The target is a bacterial DUF433 domain-containing protein.

Target sequence: MTSALQKAEVLLQEMSIGEKAQLAKWLTDDLSYRLPGVEKTTGVCGGSACIVRTRIPVWLLVEALHSGASEAQLLLSYPSLRAEDLTNAWAYYRANKVEIDGEIVENESIEV

Starting nanobody, numbered sequentially along its chain: QVQLQESGGGLVQAGGSLRLSCTTSGFLSRRNVISWFRQAPGEEREFVGAIILFDGRTDYADSVEGRFTISRDNAKNTFYLQMNSLKTEDTAVYYCARARNYTEFYYLPSVYDVWGQGTQVTVSS

Backbone model:
């Protein structure tokens, strides 16, 4: 157990249930930002989380999956993707559901 | 129902410039792609360029890259194709088109479900 983990263990013993819930949320957010194969880059996909090497946003893939597309269909429809990219996209979505669901709704809205 | 109408075509000297407009009516979403195609007599429709609405990225056919620019007005109901350094080979009917969903195959006419009526561009030598 590292020195940082030892210190964290002590703090956890002093924290309220509410503080622990907030910490869990912060840790989930921090780890999800660093999930492999997905990044947010200014000027790429409007800043949305995208599959690395591509300009394909995670929200687009998730929306397609929810609309009935299979993974095989996605790989055929987006030749730049590899199978592991989809695994990484789903992992990102599981950790960032509110973000991605919000982007799906935002991108379905009428612009004109 | 989305409808598209091109305007701004005409006769221009080689080396000149022309700006085409594509006015939209009805509803677009950020999932859409708006593209320009052109067609010379006896030929198939050729991809000119695209704008991907969810991030504003543009892409162009090699034959026009550096000379043509796609933009959108602040009211978001008109798309422009600015054509500079025109060549006689650019003579064609120009169409704007809408794909309902983003695809990496946006250079293919078959992915587009709404088309304008076209506007003639003629480049004289």
């Amino acid at each position: 157990m590292t020195s940082a983990l030892q210190k964290a263990e002590v703090l956890l013993q002093e924290m309220s249930i509410g503080e622990k819930a907030q910490l869990a949320k912060w840790l989930t957010d921090d780890l999800s930002y660093r999930l492999p194969g997905v990044e947010k880059t200014t000027g790429v996909c409007g800043g949305s989380a995208c599959i690395v090497r591509t300009r394909i946003p995670v929200w687009l893939l998730v929306e397609a999956l929810h609309s009935g597309a299979s993974e095989a269909q996605l790989l055929l429809s987006y030749p730049s993707l590899r199978a592991e990219d989809l695994t990484n996209a789903w992992a990102y979505y599981r950790a960032n559901k509110v973000e991605i669901d919000g982007e799906i709704v935002e991108n379905e809205s009428i612009e004109v | 129902q989305v409808q598209l109408q091109e305007s701004g075509g005409g006769l221009v000297q080689a080396g000149g410039s022309l700006r085409l407009s594509c006015t939209t009516s009805g509803f677009l979403s950020r999932r859409n792609v708006i593209s320009w195609f052109r067609q010379a007599p006896g030929e198939e429709r050729e991809f000119v360029g695209a704008i991907i609405l969810f991030d504003g990225r543009t892409d162009y056919a090699d034959s026009v890259e550096g000379r043509f620019t796609i933009s959108r007005d602040n009211a978001k109901n008109t798309f422009y194709l600015q054509m500079n350094s025109l060549k006689t080979e650019d003579t064609a009917v120009y169409y704007c088109a809408r794909a309902r969903n983003y695809t990496e195959f946006y250079y293919l006419p078959s992915v587009y479900d709404v088309w304008g009526q076209g506007t003639q561009v003629t480049v004289s030598s």

All structures and outcomes here are computed predictions, and none has been measured in an experiment.

## Variant 1: R31Y

Arg31, in the nanobody's CDR1, lies against target Trp59 and forms a salt bridge with target Glu63. Tyrosine here is predicted to be strongly deleterious. The variant has no reliable pose, but losing the charge that pairs with Glu63 is a plausible cause.

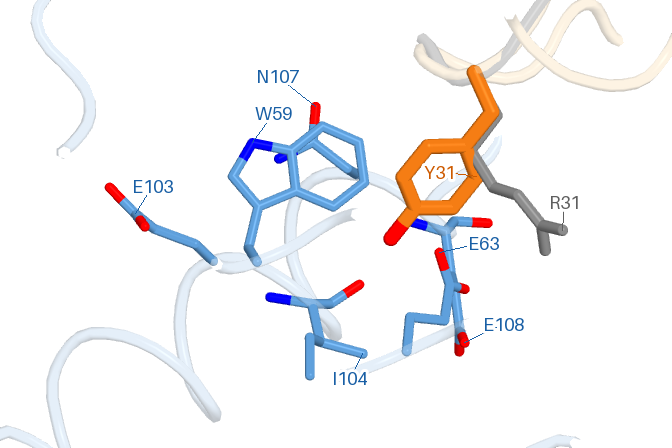
R31Y overlaid on the earlier pose, with the old side chain gray, the new one orange and target residues, including Trp59 and Glu63, blue. Throughout, dashed lines are the polar contacts of just the one model drawn; only those that persist from model to model count as bonds in the text.

## Variant 2: R57I+Y102S

Arg57 in CDR2 touches the like-charged target Arg55. Tyr102 in CDR3 contacts target Leu60 and Tyr78, with a backbone hydrogen bond to the latter. The calculation strongly disfavors the pair and cannot place the nanobody reliably. Losing the aromatic ring may matter, though the two effects are not separated.

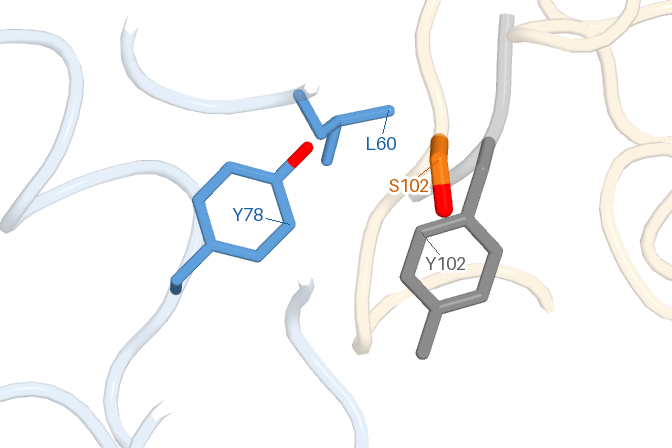
Y102S beside target Leu60 and Tyr78.

## Variant 3: R30K+R31Y

In CDR1, Arg30 forms salt bridges with target Glu106 and Glu111 and a hydrogen bond with Asn107, while Arg31 pairs with target Glu63. This variant is predicted to bind far worse. Its pose is uncertain, and R31Y alone is damaging enough to obscure any effect of lysine.

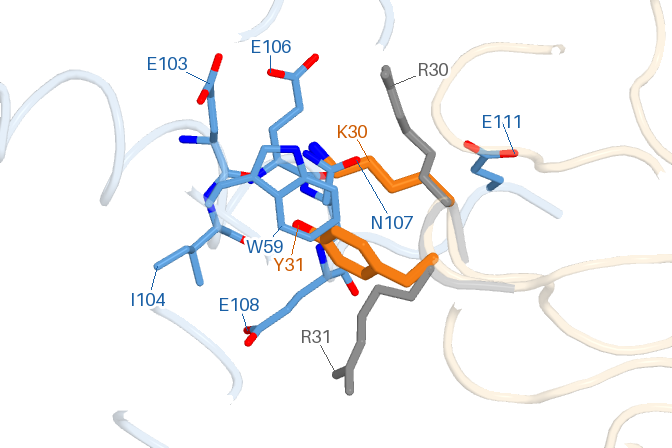
R30K+R31Y overlaid on the earlier pose, near target Trp59, Glu106, Asn107 and Glu111.

## Variant 4: F27V

Phe27 in CDR1 rests on target Ile110 and Val112. Valine is predicted to be neutral and is not kept. It retains Ile110, while nanobody Ser29 and Lys76 gain contacts with target Asn107 and Glu111, respectively. These may offset the lost bonds from Leu28 to target Glu111 and from Arg30 to target Glu106.

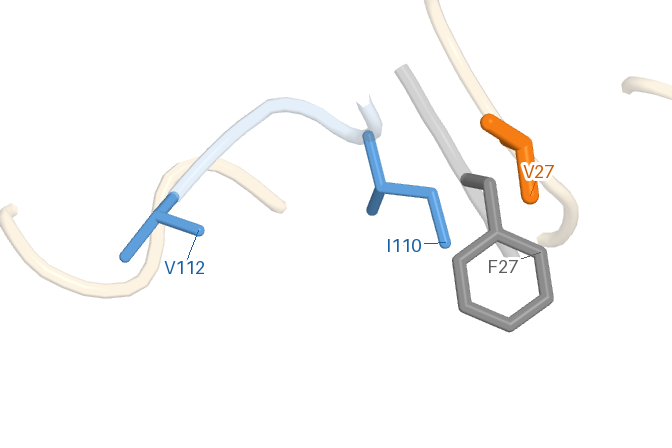
F27V beside target Ile110 and Val112.

## Variant 5: R31P

Proline replaces the CDR1 arginine that meets target Trp59 and Glu63. The mutation is predicted to be harmful, and no dependable pose emerges. Like tyrosine, proline cannot form the salt bridge, which suggests that the positive charge matters.

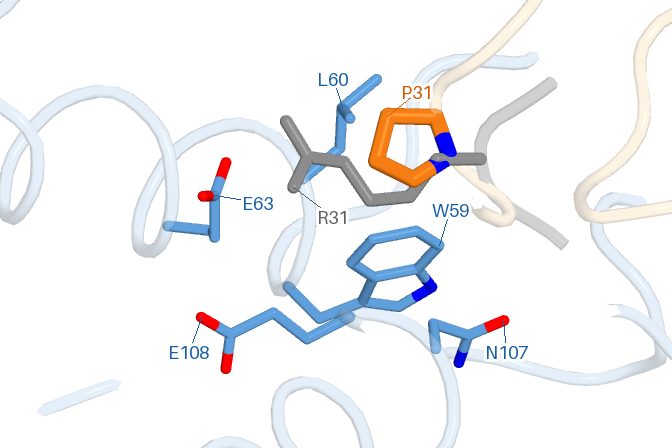
R31P near target Trp59, Leu60 and Glu63.

## Variant 6: Y102V

Tyr102, the CDR3 contact with target Leu60 and Tyr78, now changes alone. Valine is strongly disfavored by the calculation. Its contacts cannot be assigned, but a short, branched side chain probably cannot cover this hydrophobic patch as the ring does.

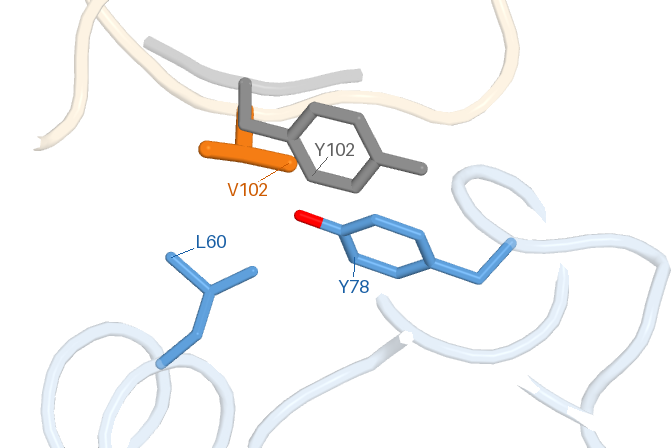
Y102V beside target Leu60 and Tyr78.

## Variant 7: R31F+E104Y

Arg31 pairs with target Glu63, while Glu104 in CDR3 lies against target Tyr78 and Pro79 and hydrogen-bonds to Ser80. Making both aromatic is predicted to be very harmful. The pose is unresolved, and lost polar bonds at either site could be responsible.

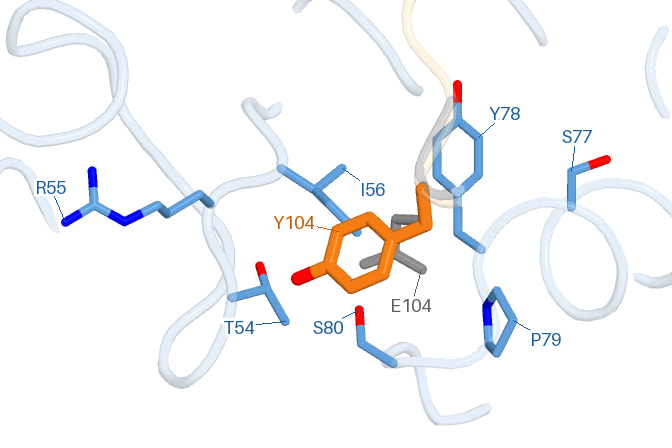
E104Y overlaid on the earlier pose, near target Tyr78, Pro79 and Ser80.

## Variant 8: R30K+F54R

Arg30 engages target Glu106, Asn107 and Glu111, and Phe54 in CDR2 sits on target Cys45, Pro57 and Trp59. The double mutant is predicted to bind much worse, with no trustworthy pose. A charge on that nonpolar patch is probably costly, although lysine may contribute.

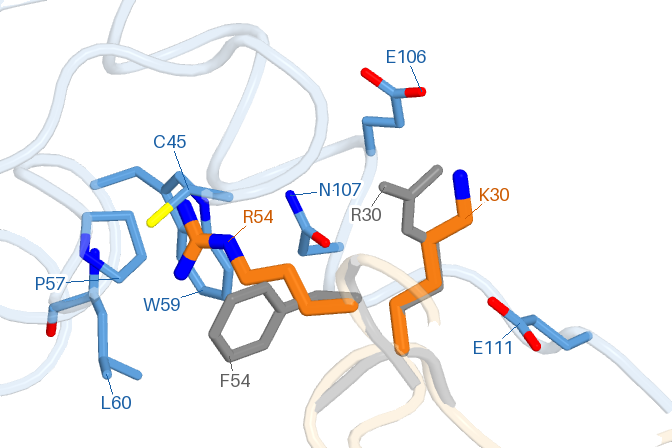
R30K+F54R overlaid on the earlier pose, near target Cys45, Pro57, Trp59 and Asn107.

## Variant 9: R57H

Arg57 in CDR2 holds its positive charge close to target Arg55. Histidine is predicted to be beneficial, and this becomes the best design so far. His57 still touches Arg55 and now hydrogen-bonds to it. Being mostly uncharged, it likely relieves the repulsion.

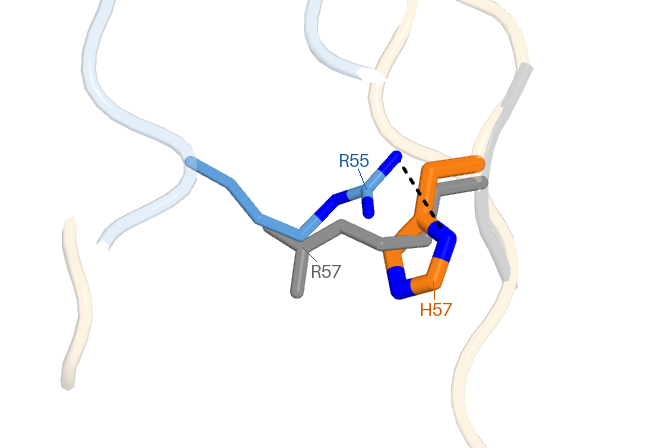
R57H beside target Arg55.

## Variant 10: F27Y

With His57 carried forward, a hydroxyl is added to Phe27, which contacts target Ile110 and Val112. The change is predicted to be harmless but brings no gain, so it is not kept. Tyr27 touches target Glu111 instead, apparently an even trade.

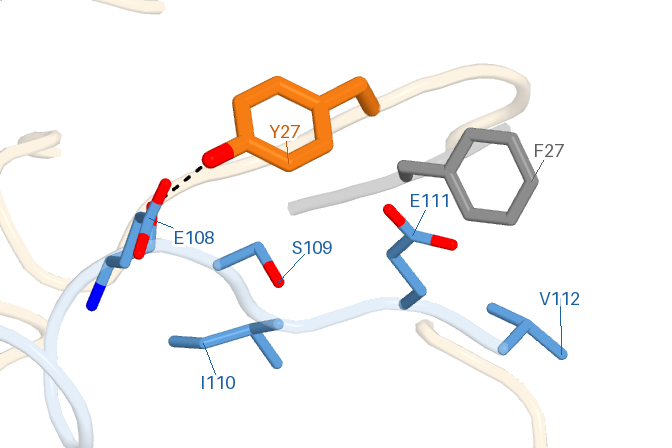
F27Y near target Ile110, Glu111 and Val112.

## Variant 11: F54M+D55S

Phe54 covers target Cys45, Pro57 and Trp59. Its CDR2 neighbor Asp55 now hydrogen-bonds to the backbone of target Cys45 and forms a salt bridge with target Arg55. Together the mutations are predicted to be strongly deleterious. The nanobody has no reliable placement, and losing the ring, the charge or both could explain the result.

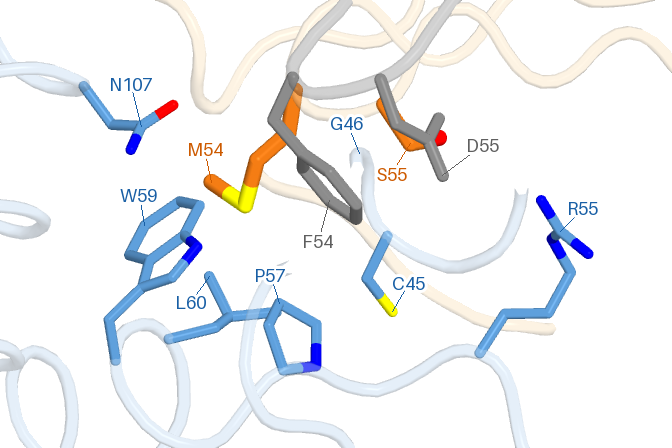
F54M+D55S overlaid on the earlier pose, near target Cys45, Arg55, Pro57 and Trp59.

## Variant 12: F27Q

A polar side chain replaces the CDR1 ring on target Ile110 and Val112. The mutation is predicted to be neutral and is set aside. Gln27 lies along target Ser109 to Glu111 and hydrogen-bonds to the Ser109 backbone. This may balance the salt bridges lost from Arg30 to target Glu111 and from Arg31 to target Glu108.

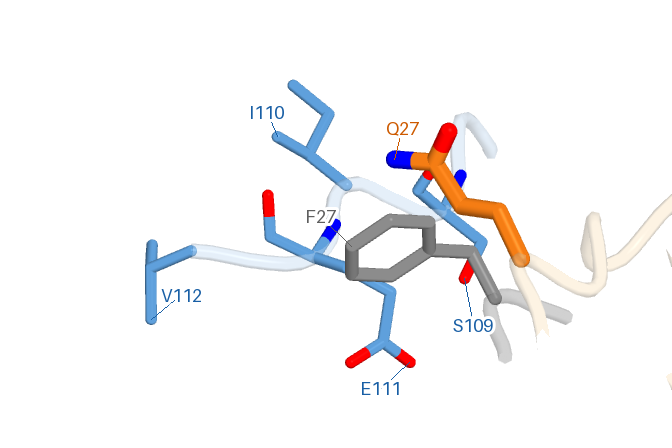
F27Q along target Ser109, Ile110, Glu111 and Val112.

## Variant 13: R30L

Arg30 shares a backbone hydrogen bond with target Asn107 and a salt bridge with target Glu111. With leucine, the nanobody is predicted to bind worse. Leu30 still touches Asn107 but makes neither bond, suggesting that nonpolar contact alone suits this polar site poorly.

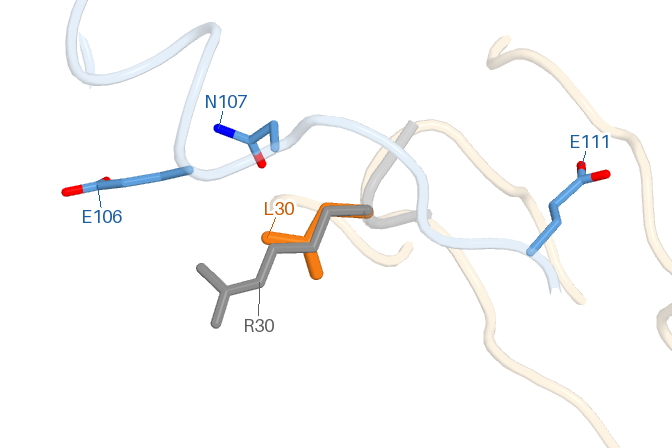
R30L near target Glu106, Asn107 and Glu111.

## Variant 14: F27Y+N101V

Phe27 contacts target Ile110 and Val112, whereas Asn101 in CDR3 has no consistent partner. The calculation favors the pair, which joins His57 in the best design so far. Tyr27 rests on Ile110, Val101 grazes target Leu60 and Tyr78, and Glu104 gains a backbone hydrogen bond with target Ser77. Since F27Y alone is neutral, N101V probably drives the gain, perhaps by settling CDR3, though it may need Tyr27.

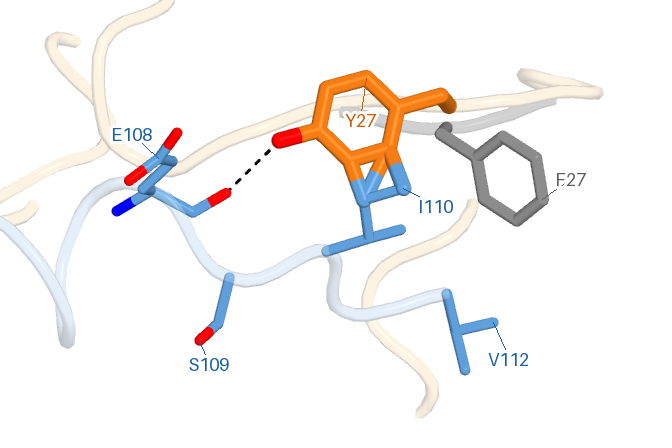
F27Y near target Ser109, Ile110 and Val112.

## Variant 15: F105L

Phe105 in CDR3 lies against target Ser77 and Pro79. Leucine is predicted to be strongly beneficial and is carried forward. Leu105 keeps only Pro79, but Thr103 gains a hydrogen bond to the backbone of target Ser77, and Glu104 reaches target Ile56. The smaller side chain may let the loop fit more closely.

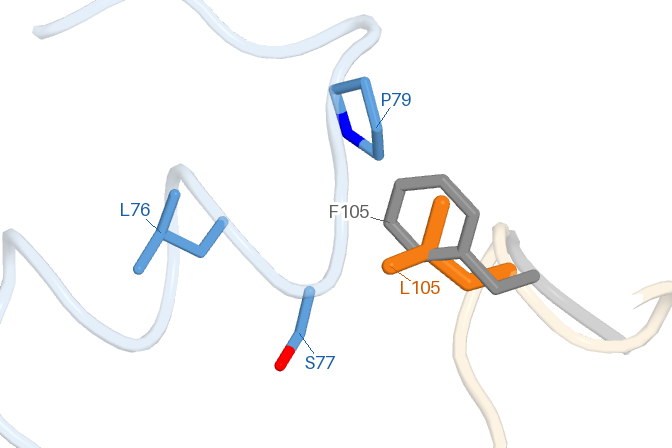
F105L near target Leu76, Ser77 and Pro79.

## Variant 16: E104D

Glu104 now touches target Ile56, Tyr78 and Pro79 and hydrogen-bonds with Ser77 and Ser80. Shortening it by one carbon is predicted to be very harmful. Asp104 keeps the other contacts but loses Ile56 and the backbone bond with Ser77. Elsewhere, Arg31 loses touch with target Glu108, and His57 regains its hydrogen bond to target Arg55. With the charge unchanged, reach seems to be what matters.

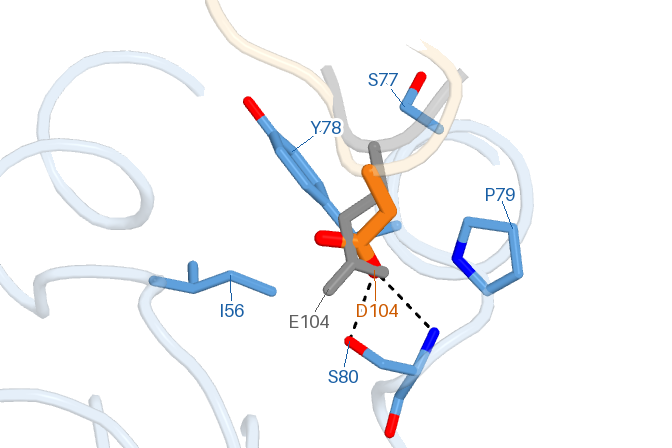
E104D among target Ile56, Ser77, Tyr78, Pro79 and Ser80.

## Variant 17: L53H+D55I

In CDR2, Leu53 only brushes target Glu111, while Asp55 bonds with target Cys45 and Arg55. This combination is strongly disfavored by the calculation. His53 finds no lasting partner. Ile55 touches target Cys45, Arg55 and Pro57 and bonds to the Cys45 backbone, but the salt bridge is gone and Phe54 leaves Cys45. The lost charge pairing is a likely cause, though neither mutation is tested alone.

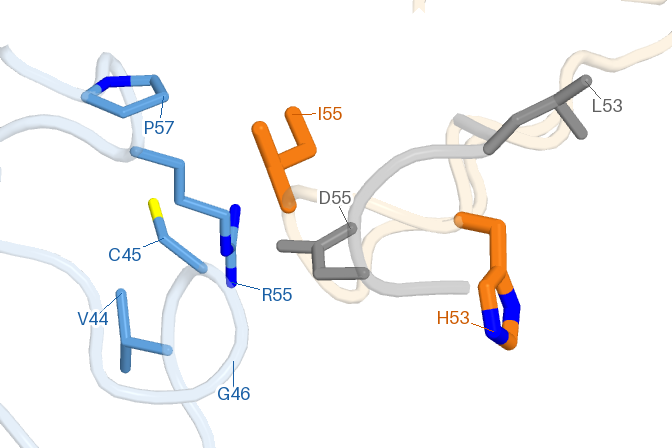
L53H+D55I with target Cys45, Arg55 and Pro57.

## Variant 18: R30Q+Y102Q

Arg30 hydrogen-bonds with target Asn107 and touches Glu111, and Tyr102 covers target Leu60 and Tyr78. The variant is predicted to bind far worse, and its pose is uncertain. Other single substitutions at each position are also disfavored, so both mutations may contribute.

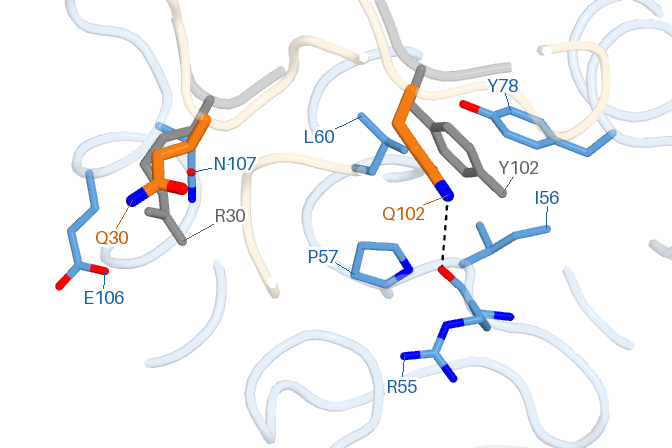
R30Q+Y102Q near target Leu60, Tyr78 and Asn107.

## Variant 19: T103Y

Thr103 in CDR3 hydrogen-bonds to the backbone of target Ser77. Tyrosine is predicted to be deleterious. It leans on Ser77 without that bond, although His57 recovers one to target Arg55. Threonine's short side chain probably places its hydroxyl better.

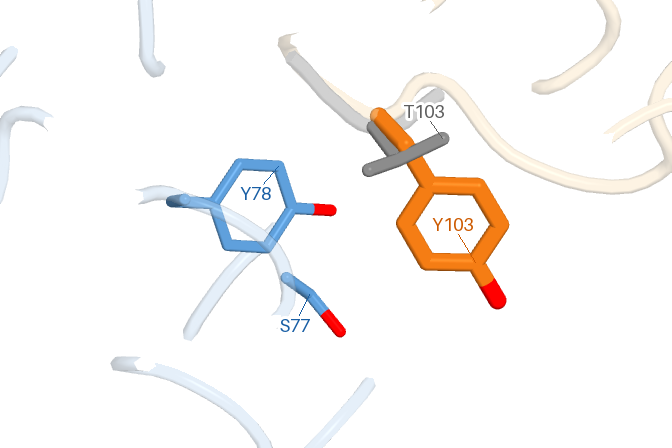
T103Y beside target Ser77 and Tyr78.

## The best design

The best design overall carries F27Y+R57H+N101V+F105L and is predicted, with a confidently modelled interface, to bind far better than the starting nanobody.

Final sequence: QVQLQESGGGLVQAGGSLRLSCTTSGYLSRRNVISWFRQAPGEEREFVGAIILFDGHTDYADSVEGRFTISRDNAKNTFYLQMNSLKTEDTAVYYCARARVYTELYYLPSVYDVWGQGTQVTVSS

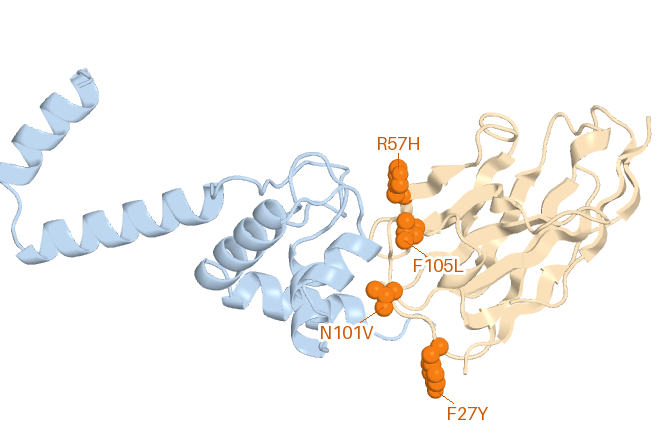
The final complex, with the target pale blue, the nanobody pale orange and side chains that differ from the start as orange spheres.

## What this target wants

In CDR1, the predictions favor Arg30 against target Asn107 and Glu111, and Arg31 against target Trp59 and Glu63. The Leu28 backbone and framework Arg72 also hold target Glu111, though neither position is varied. Position 27 tolerates aromatic, small nonpolar and polar side chains.

In CDR2, they favor Phe54 on the target's Cys45, Pro57 and Trp59 patch and an acidic Asp55 beside target Arg55, although both inferences rest on double mutants. At position 57, mostly neutral histidine is preferred to arginine.

In CDR3, they favor aromatic Tyr102 over target Leu60 and Tyr78, probably helped by nonpolar Val101. The target's Ser77 to Ser80 segment is best matched by a small hydrogen-bonding Thr103, the full length of Glu104, and leucine rather than phenylalanine at 105.

The predictions argue against removing the CDR1 arginines, placing positive charge beside target Arg55, shortening residues 102 or 104, and putting bulky rings at 103 or 105.